Scientist: The target is a MarR family transcriptional regulator from the Terrabacteria group.

Target sequence: MSDINVLYEIKSLEKEIVRAFINNKDITIPENIFPSPTQFQIIECIIENKNQEINQKDLEKHLNLSRATISGVLQTMEKKNLIKRVTNREDVRTKKIILNEKTKEIFEKKRKTIEHTEKKLIKNISEEDLETFLKVLNIMKENIKKEEGKDKIC

Starting binder: SLVDAIREFLERRGDIEVAEKLYRSERFAERVVEKYLKARFLEGGSEDIDEEVLDLVIEQVESE

A model of the two together, with the target as the first chain:
């Protein structure tokens, strides 16, 4: 027990994962088109709801942001060529928001890189060991949550 | 710009030599920005400079 430092090992693993990401040669994102946090949220919302048409009101609702805020962010995203607005065939008064092909490609590479990293992390780990590991991680998360909700303990 | 934000962050922290290297070396600045953006893109983005990611990136670029 005294030779094990769980916090150190978790941080060490995180650093190795980040090193793998920063050395990945398949992903190159120019700074001028890098999404802001709100732009990221909008892109992810569109991806998560790919089976339905997404308009500005949908984004206002999903992100709980004002019309003025969303309108300004969408205008910037159009200028960056991240999205485009197209006329909705069934309701020409509203425009649907879709991702440009380059945006789709970049986020697809992101998804694939994350999947590849996941496969490397669990390589040669039995299903039984992985299940135990995840159970222990969940217990650790619950332990931290309980401490946050308590008064100071002497 | 991102390079300017990184330089200002390092200066406030007292890392003057690294901040000056970002200024002096276009190659170093390019490598740092490129790797930092990869990490942030894969993590989902953030407005603020992530100190731990930045330190890891600088360490990696300097070891090359």
């Amino acid at each position: 027990m005294s030779d094990i430092n769980v916090l150190y090992e978790i941080k060490s693993l995180e650093k190795e994962i980040v090193r793998a990401f920063i050395n990945n040669k398949d992903i190159t994102i120019p700074e001028n088109i890098f999404p802001s946090p709100t732009q990221f949220q909008i892109i992810e919302c569109i991806i998560e709801n790919k089976n339905q048409e997404i308009n500005q009101k949908d984004l206002e609702k999903h992100l709980n942001l004002s019309r003025a805020t969303i309108s300004g962010v969408l205008q910037t995203m159009e200028k960056k060529n991240l999205i485009k607005r197209v006329t909705n065939r069934e309701d020409v008064r509203t425009k649907k928001i879709i991702l440009n092909e380059k945006t789709k490609e970049i986020f697809e590479k992101k998804r694939k890189t994350i999947e590849h990293t996941e496969k490397k992390l669990i390589k040669n780990i039995s299903e039984e060991d992985l299940e135990t590991f995840l159970k222990v991680l969940n217990i650790m998360k619950e332990n931290i949550k309980k401490e946050e909700g308590k008064d100071k303990i002497c | 710009s991102l390079v300017d934000a990184i330089r200002e962050f390092l200066e406030r922290r007292g890392d003057i030599e690294v901040a000056e290297k970002l200024y002096r070396s276009e190659r170093f600045a390019e490598r740092v920005v490129e790797k930092y953006l990869k990490a942030r893109f894969l993590e989902g983005g953030s407005e603020d400079i992530d100190e731990e990611v930045l330190d890891l990136v600088i360490e990696q670029v300097e070891s090359e």

All structures and binding effects here come from computation rather than measurement.

The first substitution is Leu37 to Ile in the binder's third helix, where leucine touches the target's Glu31 and Phe34. What happens?

Colleague: It is predicted to be neutral, so the starting design remains the reference. Isoleucine keeps both neighbors and reaches the target's Ile29. A similarly sized hydrophobic side chain seems to serve equally well.

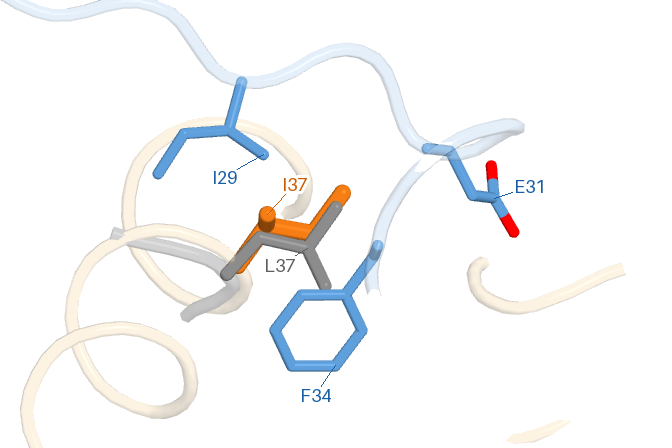
Leu37 to Ile near the target's Ile29, Glu31 and Phe34, with the old side chain gray, the new orange and target residues blue. These views use one predicted model apiece and draw its polar contacts as dashes; the text follows the consensus of the predictions, so the two can differ.

Scientist: And Leu37 to Trp, beside the same Glu31 and Phe34?

Colleague: Computed binding goes down. Tryptophan trades those contacts for the target's Ile33, the binder shifts, and its Leu2 loses a backbone hydrogen bond to Glu31. The ring is probably too bulky here.

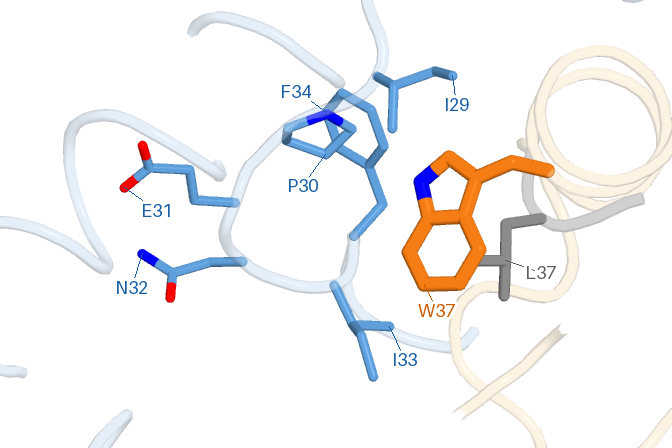
Leu37 to Trp, with the target's Ile29 through Phe34.

Scientist: Binder Leu42, also in the third helix, lies against the target's Phe21, Ile27, Lys110, Thr113 and Ile114. What about Leu42 to Lys?

Colleague: A predicted loss. Lysine keeps Phe21, forms a salt bridge with the target's Glu14 and makes a backbone hydrogen bond with Lys110, but leaves Ile27, Thr113 and Ile114. The polar bonds apparently cannot replace leucine's hydrophobic fit.

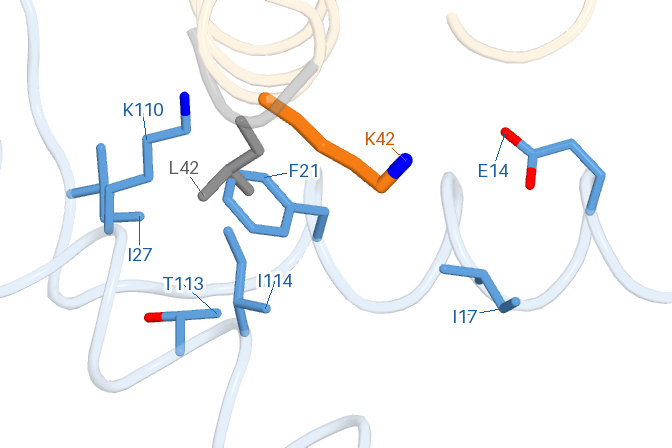
Leu42 to Lys, with target residues including Glu14, Phe21 and Lys110.

Scientist: In the binder's fourth helix, Leu56 rests against the target's Lys15, Val18 and Arg19. How does Leu56 to Tyr fare?

Colleague: That variant is far less likely to bind, by the model. It cannot be placed reliably on the target, so there are no contacts to interpret. A large, rigid ring may fit poorly against this target helix.

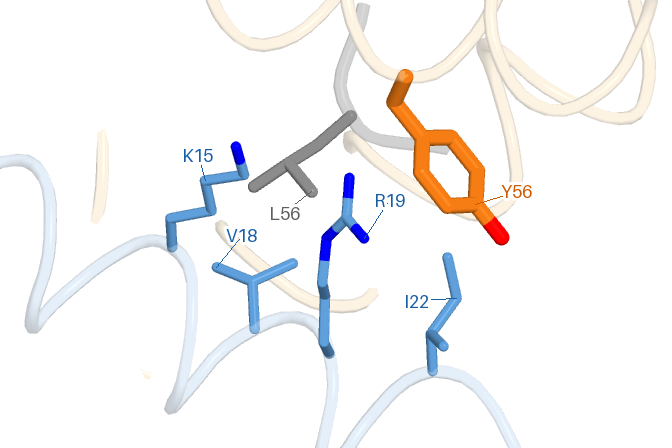
Leu56 to Tyr, with the target's Lys15, Val18, Arg19 and Ile22.

Scientist: The binder's Phe41, in the third helix, nestles among the target's Ile27, Ile29, Phe34, Phe40, Ile106, Phe107 and Lys110. What does Phe41 to Tyr do?

Colleague: It is predicted to be deleterious. Tyrosine makes a backbone hydrogen bond with Lys110 but loses Ile27 and Ile106. This largely hydrophobic pocket probably accommodates a hydroxyl poorly.

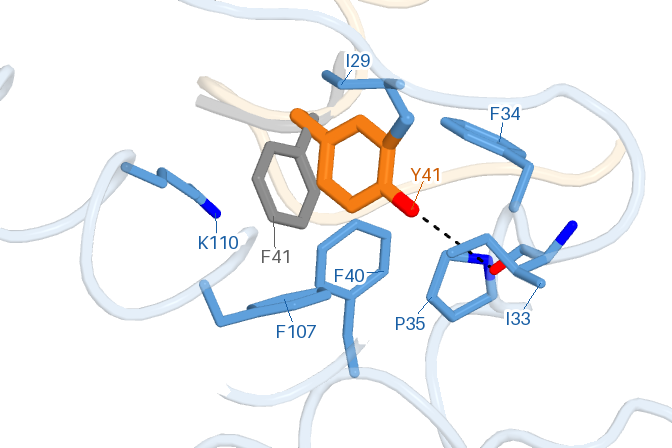
Phe41 to Tyr, with target residues including Ile29, Phe34, Phe40 and Phe107.

Scientist: And Phe41 to Met, in that pocket?

Colleague: Computed binding holds about steady, and the reference stays. Methionine has the same partners as tyrosine, so contacts alone don't explain the difference. Nonpolar character may matter more than an aromatic ring.

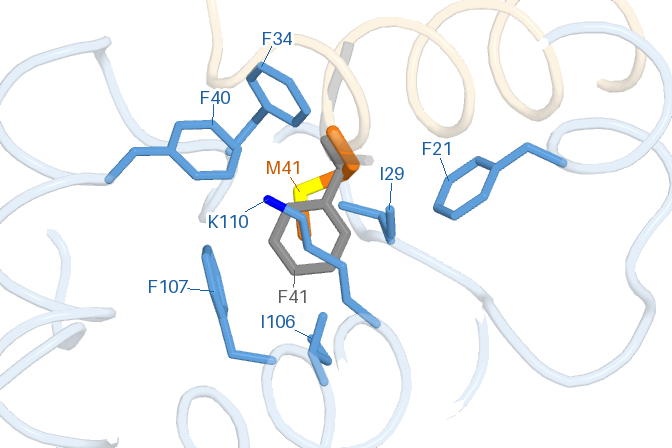
Phe41 to Met, with target residues including Phe34, Phe40 and Phe107.

Scientist: Binder Gln60, in the fourth helix, touches the target's Ile22 and Asn23. What about Gln60 to Thr?

Colleague: Predicted to be neutral, so it isn't kept. Threonine retains Ile22, gives up Asn23 and hydrogen-bonds to the target's Arg19, perhaps an even exchange.

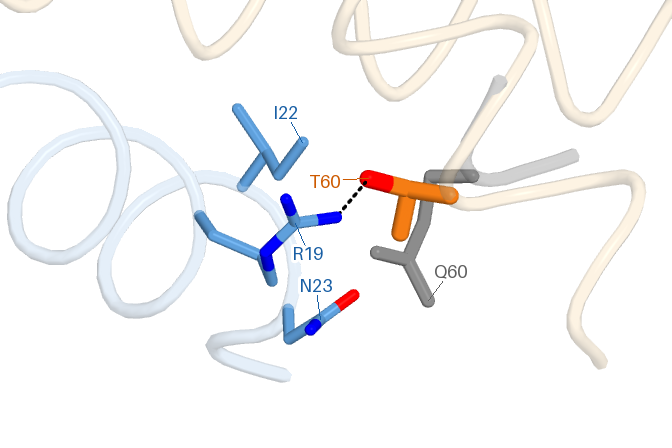
Gln60 to Thr, with the target's Arg19, Ile22 and Asn23.

Scientist: Back in the pocket lined by the target's Ile29, Phe34 and Phe40, how does Phe41 to Gln fare?

Colleague: Computed binding goes down sharply. Glutamine touches only Lys110. It is roughly methionine's size, so the likely problem is its polar amide, which is costly to bury among hydrophobic residues.

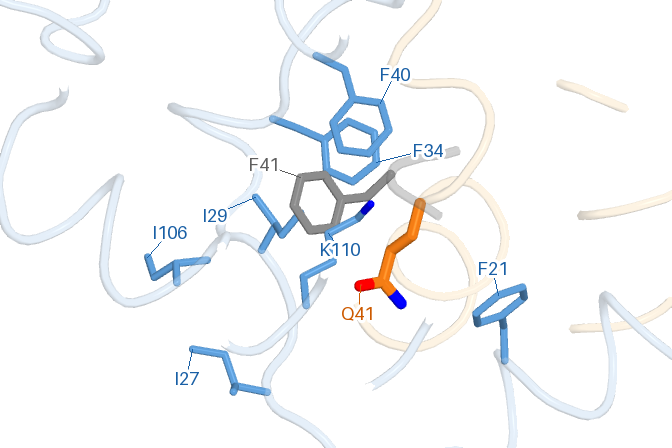
Phe41 to Gln, with target residues including Ile29, Phe34, Phe40 and Lys110.

Scientist: The binder's Glu59, in the fourth helix, forms a salt bridge with the target's Arg19. What happens with Glu59 to Asp?

Colleague: Little predicted change, and the reference stands. The shorter aspartate makes no lasting target contact, which suggests the bridge contributes little.

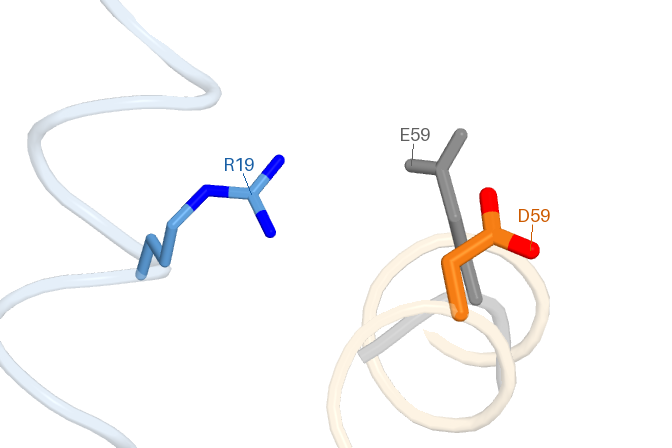
Glu59 to Asp, with the target's Arg19.

Scientist: What about Leu56 to Lys, where leucine meets the target's Lys15, Val18 and Arg19?

Colleague: A large predicted loss. Lysine keeps Lys15 and forms a salt bridge with Glu14, but leaves Val18 and Arg19. It probably sacrifices hydrophobic contact while bringing positive charge near basic residues.

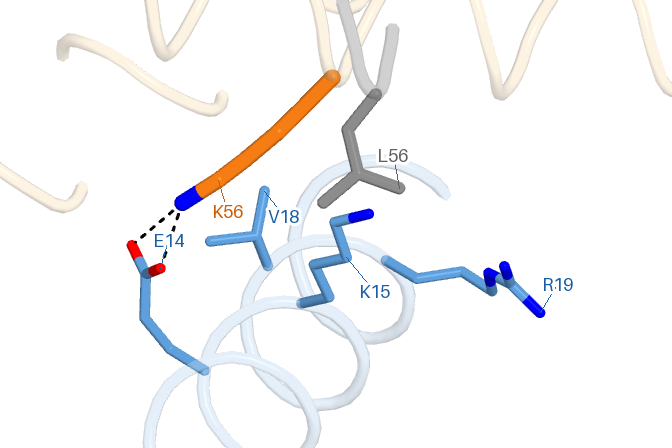
Leu56 to Lys, with the target's Glu14, Lys15, Val18 and Arg19.

Scientist: Asp4, in the binder's first helix, has no persistent target contact. And Asp4 to Glu?

Colleague: The variant is about as likely to bind, by the model, and isn't adopted. Glutamate doesn't engage the target either, as one might expect from a conservative change away from the interface.

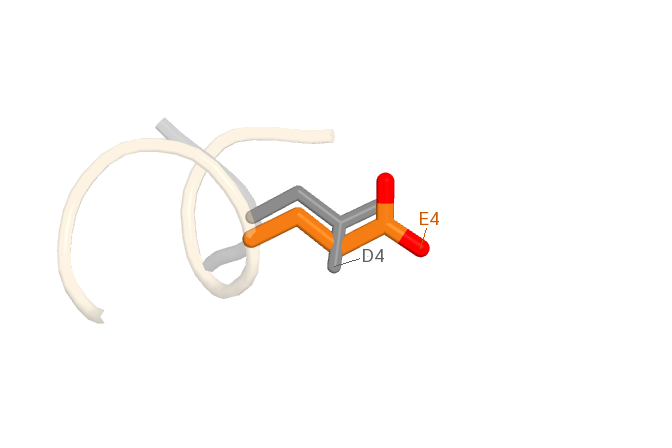
Asp4 to Glu, with no target residue close enough to draw.

Scientist: Gly45, in the loop after the binder's third helix, only grazes the target's Phe40. What does Gly45 to Pro do?

Colleague: Computed binding goes up, and this variant becomes the reference. Proline sits against the target's Phe34 and Phe40. Its ring probably adds nonpolar contact and may stiffen the loop. The gain comes even though binder Lys35 loses its hydrogen bonds to the target's Ile22 and Asn23.

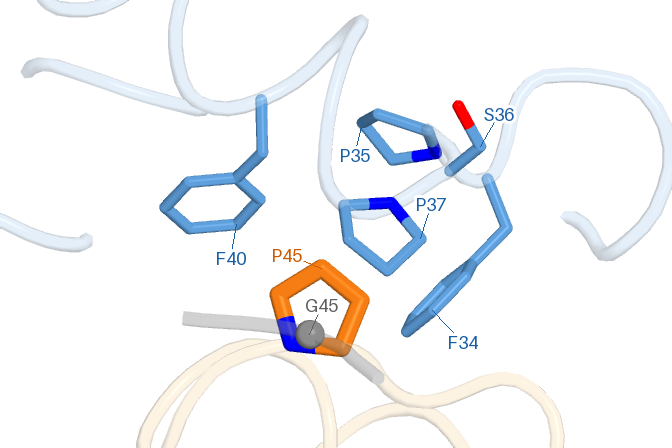
Gly45 to Pro, with the target's Phe34, Pro35, Ser36, Pro37 and Phe40.

Scientist: With Pro45 in place, binder Leu42 touches the target's Phe21, Asn24, Ile27, Lys110 and Thr113, with a backbone hydrogen bond to Lys110. What about Leu42 to Ser?

Colleague: It is predicted to be strongly deleterious. Only the Phe21 contact survives. Serine is probably too small and polar to fill leucine's place.

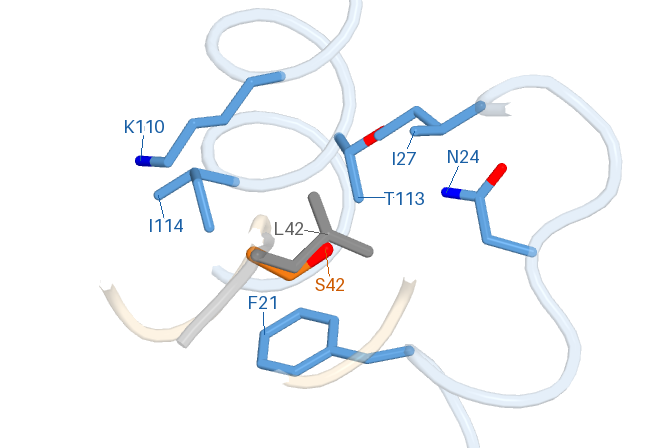
Leu42 to Ser, with target residues including Phe21, Ile27 and Lys110.

Scientist: In this reference, binder Leu56 touches the target's Lys15 and Val18. How does Leu56 to His fare?

Colleague: Less likely to bind, by the model. Histidine keeps both neighbors, while binder Glu59 loses its bridge to Arg19. That bridge seemed dispensable earlier, so the contacts don't settle the cause. A flat, polar ring may suit Val18 less well than leucine does.

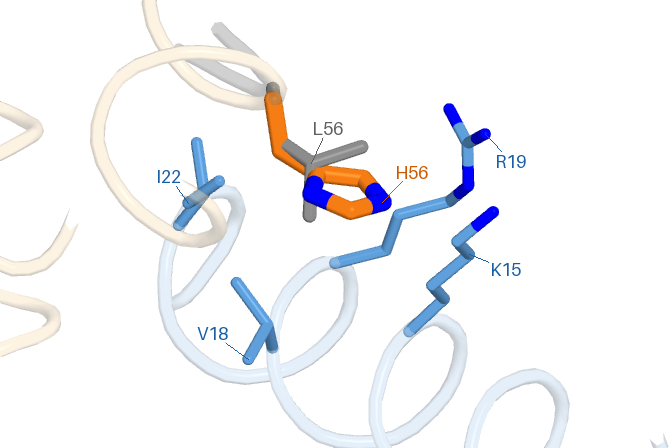
Leu56 to His, with the target's Lys15, Val18, Arg19 and Ile22.

Scientist: And Leu42 to His, in the site between the target's Phe21, Ile27 and Lys110?

Colleague: A large predicted loss. Histidine touches Phe21, Lys110 and Thr113, but loses Asn24, Ile27 and the backbone hydrogen bond. Like lysine and serine, it misses Ile27, suggesting that this site favors a hydrophobic side chain.

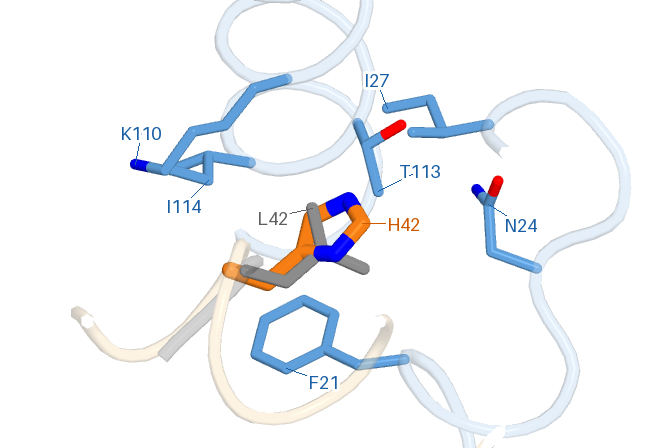
Leu42 to His, with target residues including Phe21, Ile27, Lys110 and Thr113.

Scientist: Glu43, in the binder's third helix, touches the target's Phe21 and sits near its similarly charged Glu14. What happens with Glu43 to Leu?

Colleague: It is predicted to be beneficial and becomes the reference. Leucine keeps Phe21 and adds the target's Val18, while binder Pro45 now also meets Pro37. The substitution probably both relieves charge repulsion and covers hydrophobic surface.

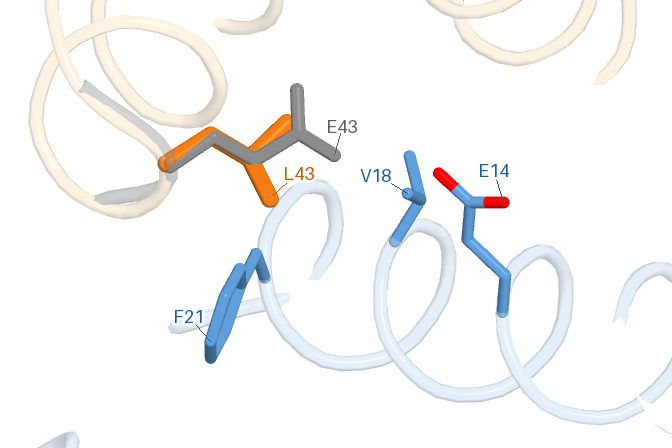
Glu43 to Leu, with the target's Glu14, Val18 and Phe21.

Scientist: Which design is best overall?

Colleague: The one carrying Gly45 to Pro and Glu43 to Leu. By the model, it is far more likely to bind than the starting design, and its interface is predicted with confidence.

Final binder: SLVDAIREFLERRGDIEVAEKLYRSERFAERVVEKYLKARFLLGPSEDIDEEVLDLVIEQVESE

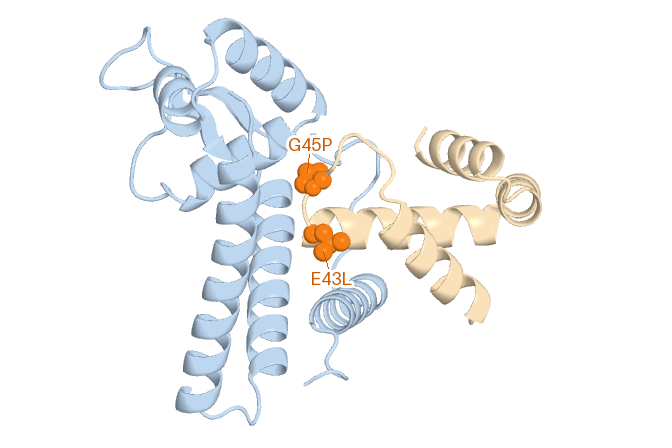
The final complex, with the target pale blue, the binder pale orange and side chains that differ from the start as orange spheres.

Scientist: So what does this target want from a binder?

Colleague: The predictions favor well-fitted nonpolar side chains. Binder position 41 takes phenylalanine or methionine in the pocket around the target's Ile29, Phe34, Phe40 and Phe107. Leucine is favored at 42 against the target's Phe21 and Ile27, at 43 against Val18 and Phe21, and at 56 against Lys15 and Val18. Proline at 45 extends contact over Phe34 and Phe40, and position 37 accepts leucine or isoleucine. Binder positions 4, 59 and 60 tolerate the modest changes tried.

The predictions argue against polar or charged side chains at 41, 42 and 56, bulky rings at 37 and 56, and glutamate at 43 near the target's Glu14. They also disfavor giving up hydrophobic contact in exchange for a salt bridge.